# Substitutions in a nanobody directed at ribosomal protein bS6

The target is small ribosomal subunit protein bS6 from Bacillota.

Target sequence: MNKYEVMFIAKPLEEAEVDPIVELVSNLLTKNGCTIEKVDRWGKRHLAYPVKKQADGYYVLINFEGEPDVIKEIDRVIKIHDTILKHLIVKIDE

Starting nanobody, numbered sequentially along the chain: EVQLVESGGGLVKPGGSLRLSCAASGFTFSNYAMAWFRQAPGKEREFVSAISRSGRTKYADSVKGRFTISRDNAKNSLYLQMNSLRAEDTAVYYCAATALSVFSEETVFAAVWGQGTLVTVSS

The predicted pose of the binder on its target:
């Protein structure tokens, strides 16, 4: 088990419309045997550059623990969802 | 209010040194990875250096051996010591923060930006 964090930027939707996106990512993590430690919603922010024709994005950070061998699959599945503009998974080794 | 304020920029001759500071307020500084970026006239903002929450450092190839990033969590401050300055180091230098444990070179993952401080290296 390693500690990870994922930051994803969703389309700049209202809170109620973001809830299912957060749930989708959270369920993907738990389905792959991960334990979620914290979900932190930063909310809508102006993007440094447009992504998928959006000027704004909704930022979410999730801290989780999981086995290294599931990270590639999690990364792949997040990448194919068109409601998620960008994401990054980071291993915490501090 | 979350704020980053850079200082220490100025005019310096080639071969000289400057020390940039970035004062942070409105957030728990020790929870953030920090970075310096720079933007020369007519160019895109480029990565200079980053320091993780735990103090691990990263540098762009163009500045390795000349620049040193550091942080003082007690003073909520980030620093960049710039030595052996060259004309191509002329730019506005920006301080940035992210909630990720390490800094991505992609600017979209930065949560907070400062206003910038101008560094001019000229004879």
């Amino acid at each position: 088990m390693n500690k990870y964090e994922v930051m994803f930027i969703a389309k700049p939707l209202e809170e109620a419309e973001v809830d299912p996106i957060v749930e989708l990512v959270s369920n993907l993590l738990t389905k792959n045997g991960c334990t979620i430690e914290k979900v932190d919603r930063w909310g809508k922010r102006h993007l440094a550059y447009p992504v998928k024709k959006q000027a704004d994005g909704y930022y979410v950070l999730i801290n989780f623990e999981g086995e290294p061998d599931v990270i590639k699959e999690i990364d792949r599945v997040i990448k194919i969802h068109d409601t998620i503009l960008k994401h990054l998974i980071v291993k915490i080794d501090e | 209010e979350v704020q980053l304020v850079e200082s220490g920029g100025g005019l310096v001759k080639p071969g000289g040194s400057l020390r940039l500071s970035c004062a942070a307020s409105g957030f728990t500084f020790s929870n953030y990875a920090m970075a310096w970026f720079r933007q020369a006239p007519g160019k895109e903002r480029e990565f200079v250096s980053a320091i993780s929450r735990s103090g691990r450092t990263k540098y762009a190839d163009s500045v390795k051996g000349r620049f040193t990033i550091s942080r003082d969590n007690a003073k909520n401050s980030l620093y960049l010591q710039m030595n052996s300055l060259r004309a191509e180091d002329t730019a506005v230098y920006y301080c940035a923060a992210t909630a990720l444990s390490v800094f991505s070179e992609e600017t979209v993952f930065a949560a907070v930006w400062g206003q910038g401080t101008l560094v001019t290296v000229s004879s």

All structures and binding effects described here are computed, not measured.

## Step 1: A99→P

The starting nanobody is the initial reference, the best design so far against which a step is judged. Its CDR3 residue A99, which rests against target W42, becomes proline. The substitution is predicted to be beneficial and enters the reference. P99 keeps the W42 contact and also reaches target M7 and L61. Its ring probably suits this hydrophobic patch while restricting the motion of the loop.

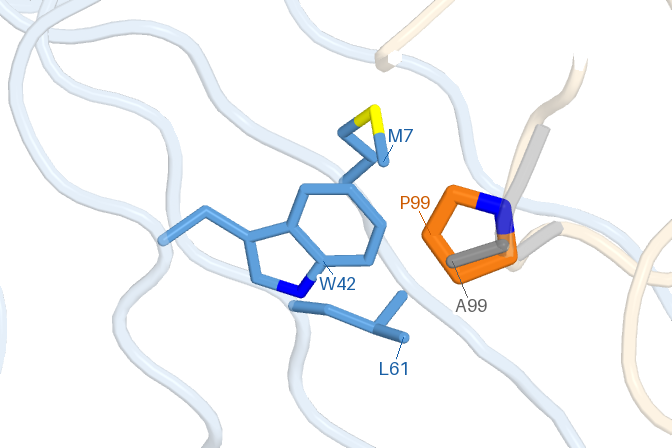
A99→P beside target M7, W42 and L61, with the old side chain in gray, the new one in orange and target residues in blue. The close-ups each come from a single predicted structure, whose polar contacts are dashed; some don't hold up in repeat predictions, and the text doesn't count them.

## Step 2: V108→G

Glycine replaces CDR3 residue V108, which touches target I9 and Y49 and forms a backbone hydrogen bond with Y59. This is predicted to diminish binding, so valine stays. The hydrogen bond survives, but the nonpolar contacts disappear with the side chain. Their loss, perhaps compounded by the flexibility of glycine, is the likely cost.

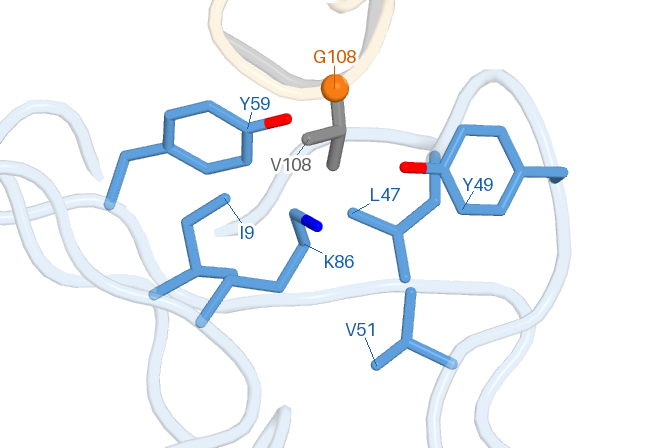
V108→G among target I9, L47, Y49, V51, Y59 and K86.

## Step 3: F109→L

F109 in CDR3 spreads its ring across target M7, I9, K86, H87 and L88. Exchanging it for leucine is predicted to be deleterious, and the reference is unchanged. L109 reaches only M7 and L88. Hydrophobic character alone seems insufficient here, where a broad, flat ring can span neighbouring strands of the target.

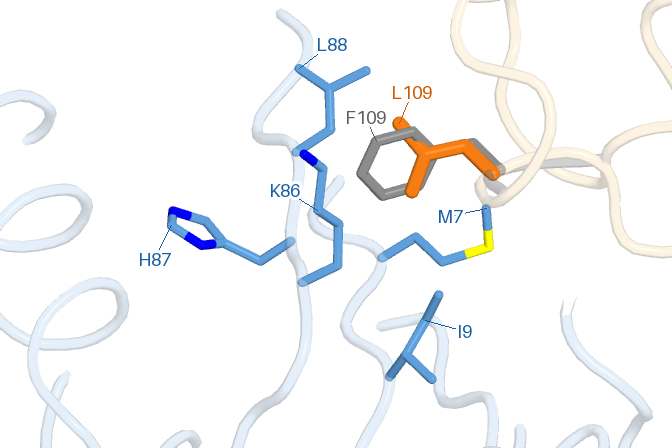
F109→L with target M7, I9, K86, H87 and L88.

## Step 4: S104→F

S104, a CDR3 residue that only grazes target L88, becomes phenylalanine. The predicted effect is deleterious, and serine is retained. F104 makes fuller contact with L88, but binder V108 loses touch with target I9. Accommodating the rigid ring may disturb packing further along the loop.

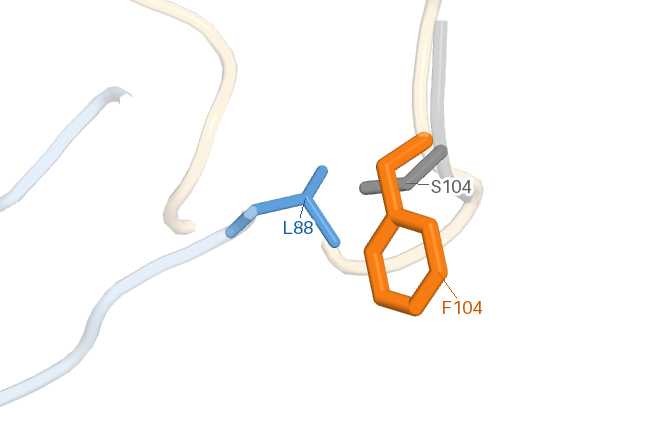
S104→F next to target L88.

## Step 5: A111→V

Valine takes the place of CDR3 residue A111, which in the reference contacts target W42. The substitution is predicted to boost binding strongly and is carried forward. V111 lies against target W42, R45 and Y59 and forms a backbone hydrogen bond with R45, while binder R53 gains a salt bridge to target E94. The branched side chain plausibly fills space that alanine leaves empty, and the distant salt bridge may add to the gain.

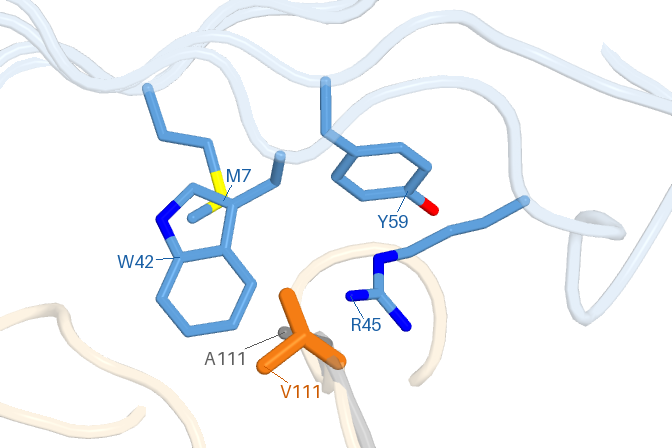
A111→V among target M7, W42, R45 and Y59.

## Step 6: Y32→F

In CDR1, Y32 leans on target W42, and changing it to phenylalanine removes only its hydroxyl group. This is predicted to be beneficial, so F32 joins the reference. The new residue touches W42 as before, and the contacts therefore do not explain the gain. One possibility is that a polar group at the tip of the ring is poorly accommodated.

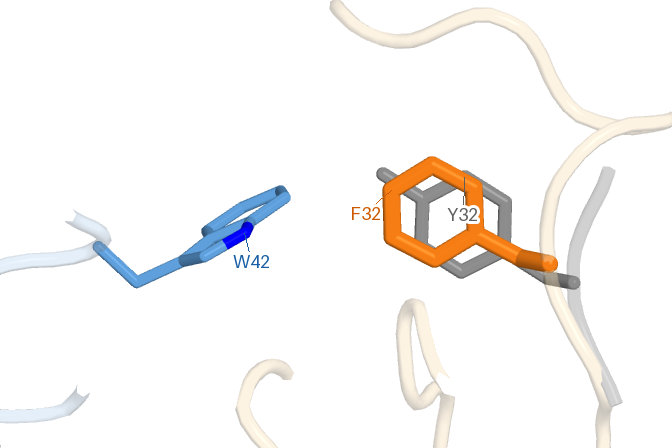
Y32→F beside target W42.

## Step 7: P99→V

Binder P99, seated against target M7, W42 and L61, is changed to valine. The step is predicted to be strongly deleterious, and proline remains. V99 touches the same target residues, so reaching this patch is not enough. The advantage of proline may lie in its exact shape or in the constraint it places on the CDR3 backbone.

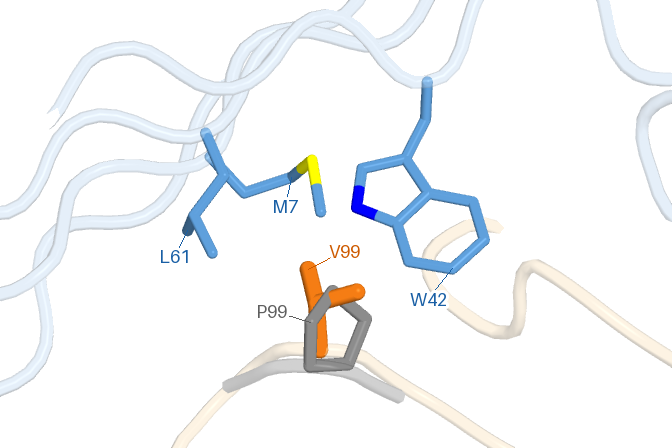
P99→V with target M7, W42 and L61.

## Step 8: E106→D

E106 in CDR3 forms a salt bridge with target K86. Shortening it to aspartate is predicted to be neutral, and the reference keeps glutamate. D106 preserves the salt bridge and both touches and hydrogen-bonds to target Y49, while binder V108 gains contact with target L47. Either acid appears able to pair with the lysine, and the added contacts bring no evident net benefit.

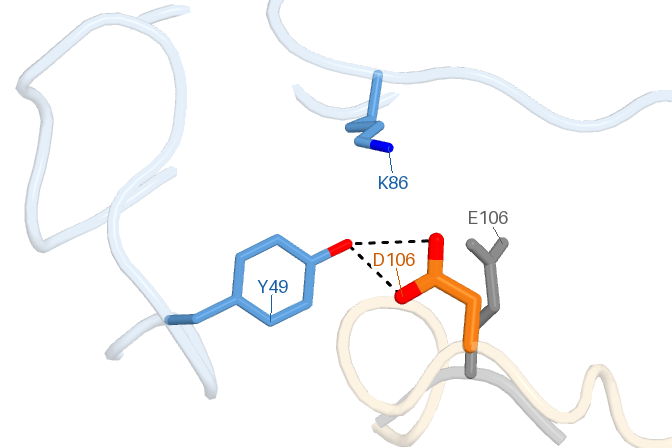
E106→D near target Y49 and K86.

## Step 9: S101→V

Valine is substituted for CDR3 residue S101, which engages target E5 through backbone and side-chain hydrogen bonds. It is predicted to diminish binding sharply and is not kept. V101 retains the backbone bond and touches target E5, V90, I92 and E94, but has no hydroxyl to offer E5. At target E94, binder R53 loses its salt bridge as binder S54 gains a hydrogen bond. Nonpolar contact is probably a poor exchange for polar bonding beside these acidic residues.

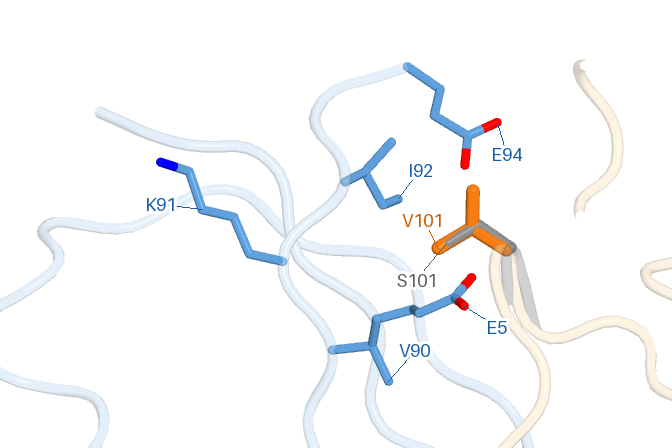
S101→V among target E5, V90, K91, I92 and E94.

## Step 10: L100→I + V108→Y + A110→M

Isoleucine, tyrosine and methionine replace CDR3 residues L100, V108 and A110, respectively. In the reference, L100 touches target E5 and M7; V108 meets I9, Y49 and K86, with a backbone hydrogen bond to Y59; and A110 brushes Y59. The combination is predicted to be strongly deleterious and is set aside.

I100 adds target V90, Y108 trades I9 for V51, and M110 remains marginal. A backbone hydrogen bond appears between binder R45 and target Y49, but binder E106 loses its salt bridge to target K86. The bulky tyrosine may displace this stretch of the loop, although its effect is not isolated.

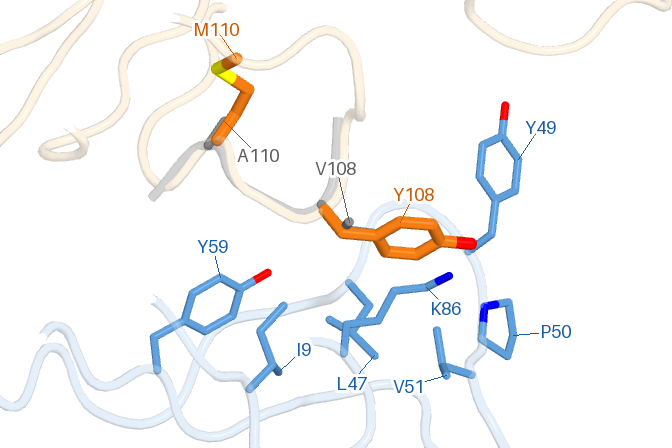
V108→Y + A110→M with target I9, L47, Y49, P50, V51, Y59 and K86.

## Step 11: A33→S + E106→D + T107→A

Serine replaces A33 in CDR1, which has no stable target contact. In CDR3, aspartate replaces E106, the partner of target K86, and alanine replaces T107, which skims target A48 and Y49. Together they are predicted to boost binding, and all three enter the reference.

S33 still lacks a stable contact, and A107 only grazes A48. As in step 8, D106 keeps the salt bridge and engages Y49, and binder V108 reaches target L47. Since E106→D alone is predicted to be neutral, the gain presumably involves one or both of its companions, in a way the contacts do not reveal.

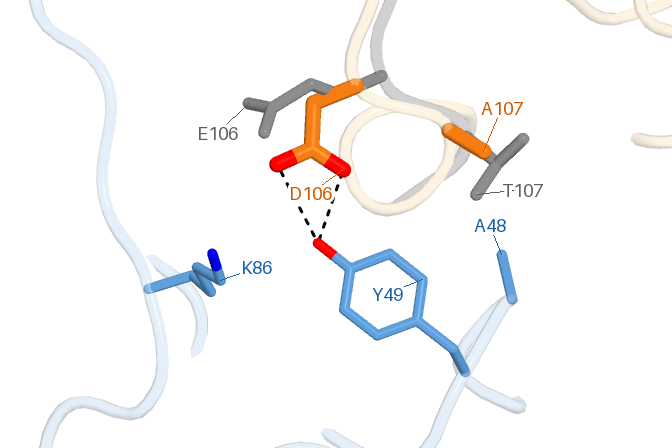
E106→D + T107→A beside target A48, Y49 and K86.

## Step 12: L100→M

L100 of CDR3, in contact with target E5 and M7, becomes methionine. The predicted effect is neutral, so leucine stays. M100 extends to target L88 and V90 as well, and binder V111 picks up target M7. The cost of ordering a more flexible side chain may cancel the benefit of its reach.

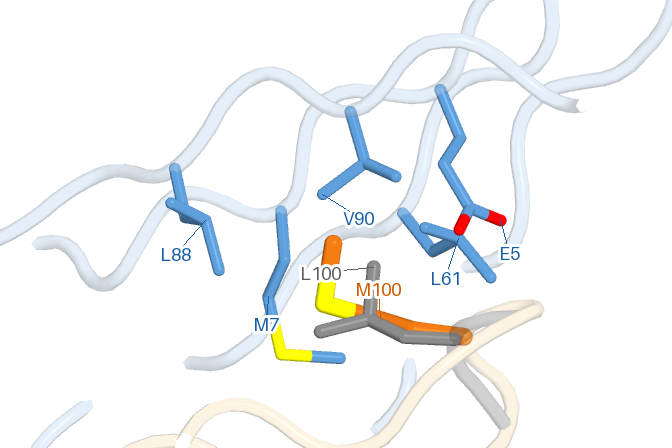
L100→M among target E5, M7, L61, L88 and V90.

## Step 13: S104→K

Lysine replaces binder S104, which has only glancing contact with target L88. This step is predicted to be neutral and leaves the reference as it is. K104 lies along L88 but forms no salt bridge. The position seems peripheral, tolerating a flexible chain better than the ring of step 4 but profiting from neither.

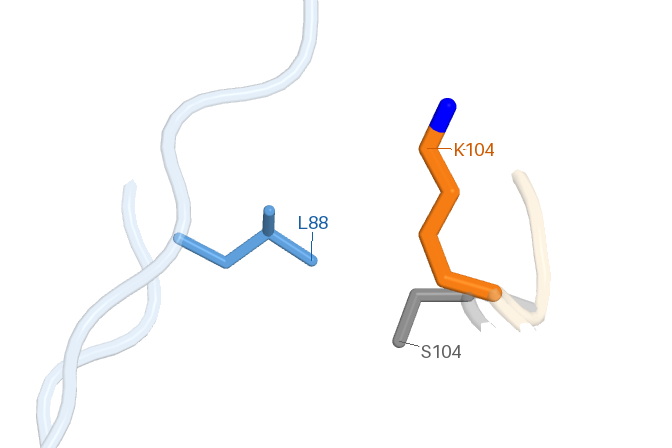
S104→K next to target L88.

## Step 14: V102→M + F109→H + A110→F

Within CDR3, V102 becomes methionine, F109 histidine and A110 phenylalanine. Beforehand, V102 touches target V90, F109 covers M7, I9 and K86 to L88, and A110 hardly meets Y59. The set is predicted to diminish binding and is not adopted.

M102 adds contact with target E94 and a backbone hydrogen bond to E5, F110 stays marginal, and H109 holds only M7 and L88. Packing is also lost between binder R53 and target E94, and between binder V111 and target R45. The reduced coverage at position 109 recalls step 3 and is a plausible contributor, though the effects cannot be separated.

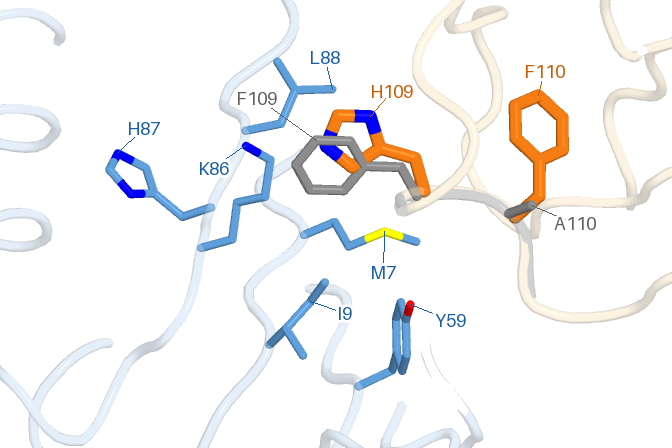
F109→H + A110→F with target M7, I9, Y59, K86, H87 and L88.

## Step 15: P99→W + L100→V + F109→I

Tryptophan, valine and isoleucine replace binder P99, L100 and F109, which all converge on target M7. P99 also touches W42 and L61, L100 touches E5, and F109 spans I9 and K86 to L88. The result is predicted to be strongly deleterious, and the reference stands.

W99 leaves M7 for target D40, V100 exchanges E5 for V90, and I109 retains only M7 and L88. Binder R56 gains a salt bridge to target D93, but binder V111 loses its hold on target R45, and binder R53 its packing against target E94. The changes probably combine to disrupt the hydrophobic centre of the interface.

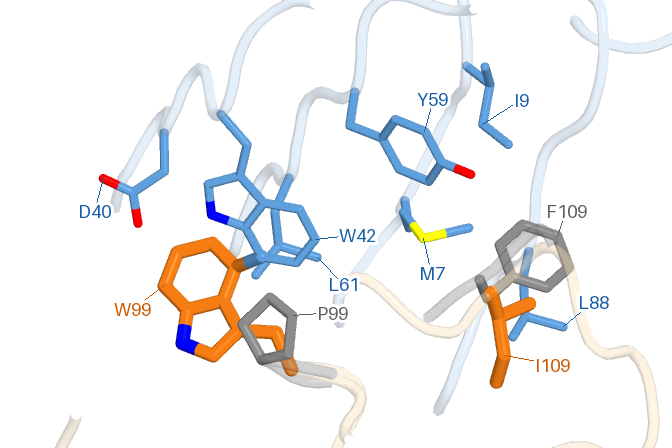
P99→W + F109→I among target M7, I9, D40, W42, Y59, L61 and L88.

## Step 16: L100→F

Binder L100, lying against target E5 and M7, is enlarged to phenylalanine. This is predicted to diminish binding, and leucine is retained. F100 additionally touches target V6, L61, L88 and V90, and binder V111 gains M7, while binder R53 no longer nestles against target E94. Wider contact need not mean a better fit, and the rigid ring may shift how the nanobody sits on the strands.

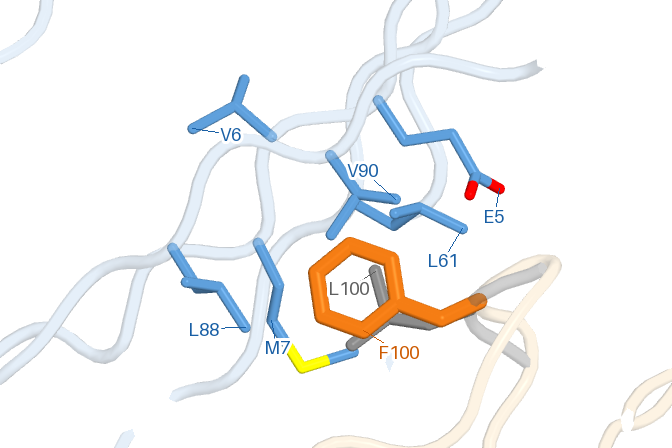
L100→F with target E5, V6, M7, L61, L88 and V90.

## Step 17: R56→K + P99→M + A107→I

Lysine replaces R56 in CDR2, which brushes target D93. In CDR3, methionine replaces P99 on the patch of target M7, W42 and L61, and isoleucine replaces A107, which grazes target A48. These substitutions are predicted to diminish binding greatly, and none is kept.

K56 has no lasting contact, M99 meets the same patch, and I107 settles against target A48 and Y49. Binder V2 gains target W42, but binder R53 and S54 lose packing with target E94, as does binder V102 with target V90. Given step 7, removal of the proline is a likely factor, though the other changes may contribute.

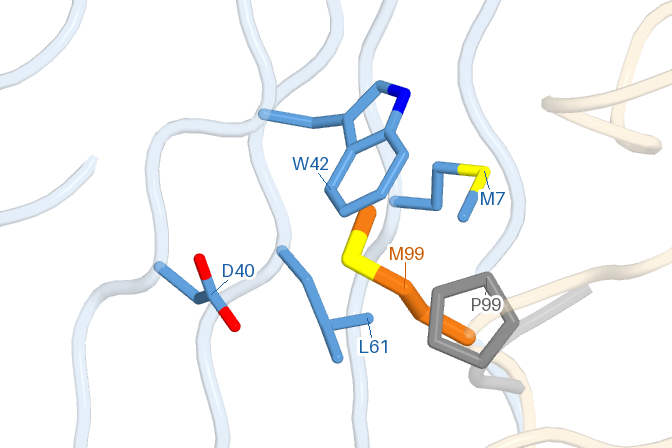
P99→M beside target M7, D40, W42 and L61.

## Step 18: R53→K + L100→N + S101→R

R53 in CDR2, salt-bridged to target E94, becomes lysine. In CDR3, L100, which touches target E5 and M7, becomes asparagine, and S101, which hydrogen-bonds to E5 and touches I92, becomes arginine. The combination is predicted to be deleterious and is not carried forward.

K53 makes no stable contact, whereas N100 keeps the neighbours of leucine. R101 retains I92 and the backbone bond to E5 but loses the side-chain bond. Binder V102 gains a backbone hydrogen bond to E5, while binder S54 and V111 lose contact with target E94 and W42, respectively. The lost polar interactions, or an amide placed beside target M7, could account for the result.

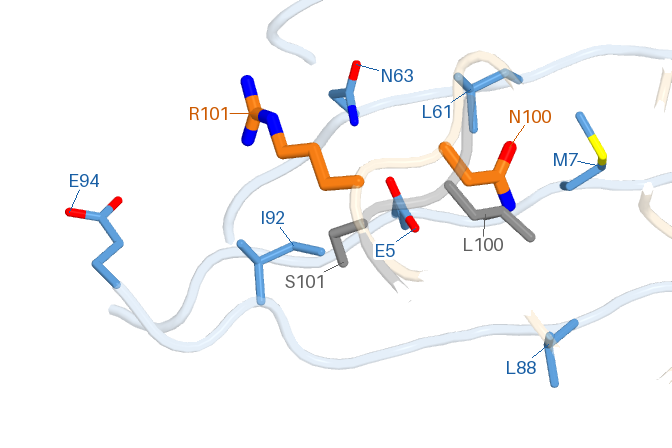
L100→N + S101→R among target E5, M7, L61, N63, L88, I92 and E94.

## Step 19: F32→T

F32 in CDR1, which rests on target W42, is changed to threonine. The substitution is predicted to be neutral, so phenylalanine stays. T32 has no persistent target contact, which suggests that the ring is dispensable. The gain in step 6 may thus reflect the removal of tyrosine more than any particular merit of phenylalanine.

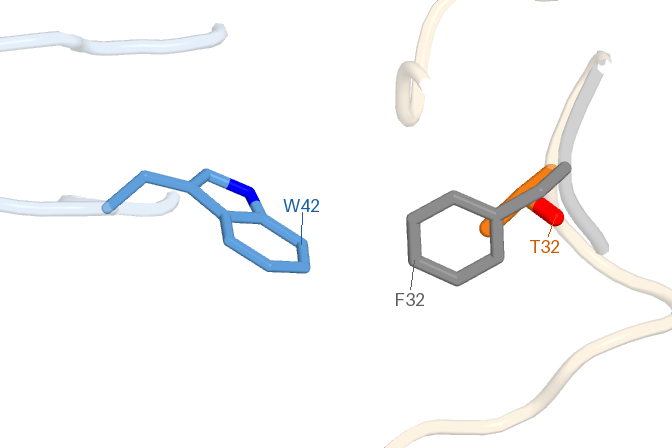
F32→T beside target W42.

## The design carrying Y32→F + A33→S + A99→P + E106→D + T107→A + A111→V

The reference established in step 11 is the best design overall. Its substitutions together are predicted to boost binding strongly over the starting nanobody, and its interface is modelled with confidence.

Final sequence: EVQLVESGGGLVKPGGSLRLSCAASGFTFSNFSMAWFRQAPGKEREFVSAISRSGRTKYADSVKGRFTISRDNAKNSLYLQMNSLRAEDTAVYYCAATPLSVFSEDAVFAVVWGQGTLVTVSS

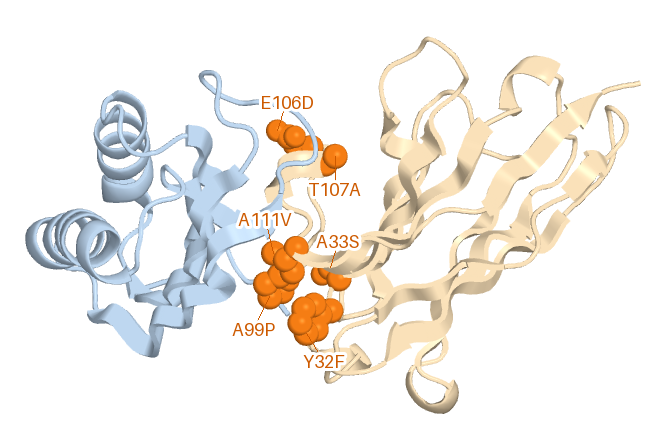
The whole final complex, with the target in pale blue, the binder in pale orange and side chains that differ from the start as orange spheres.

Against bS6, the predictions favour a CDR3 that covers the hydrophobic face of the target's strands with closely fitted side chains. They prefer proline at binder position 99, against target M7, W42 and L61, and leucine or methionine at 100. Phenylalanine at 109 spans target M7, I9 and K86 to L88. Valine suits both 108, beside target I9, L47 and Y49, and 111, beside target W42, R45 and Y59.

Around this centre, the favoured polar partners are serine at 101 for target E5, an acidic residue at 106 for target K86, and probably arginine at 53 for target E94, although that position is never varied alone. Aspartate at 106 accompanies a predicted gain only alongside binder S33 and A107. Position 32 accepts phenylalanine or threonine, and 104 serine or lysine.

The predictions disfavour replacing binder P99 or S101, removing the side chain at 108, shrinking F109, and placing phenylalanine at 100 or 104. They reward complementary shape and intact polar bonds more consistently than they reward additional contacts.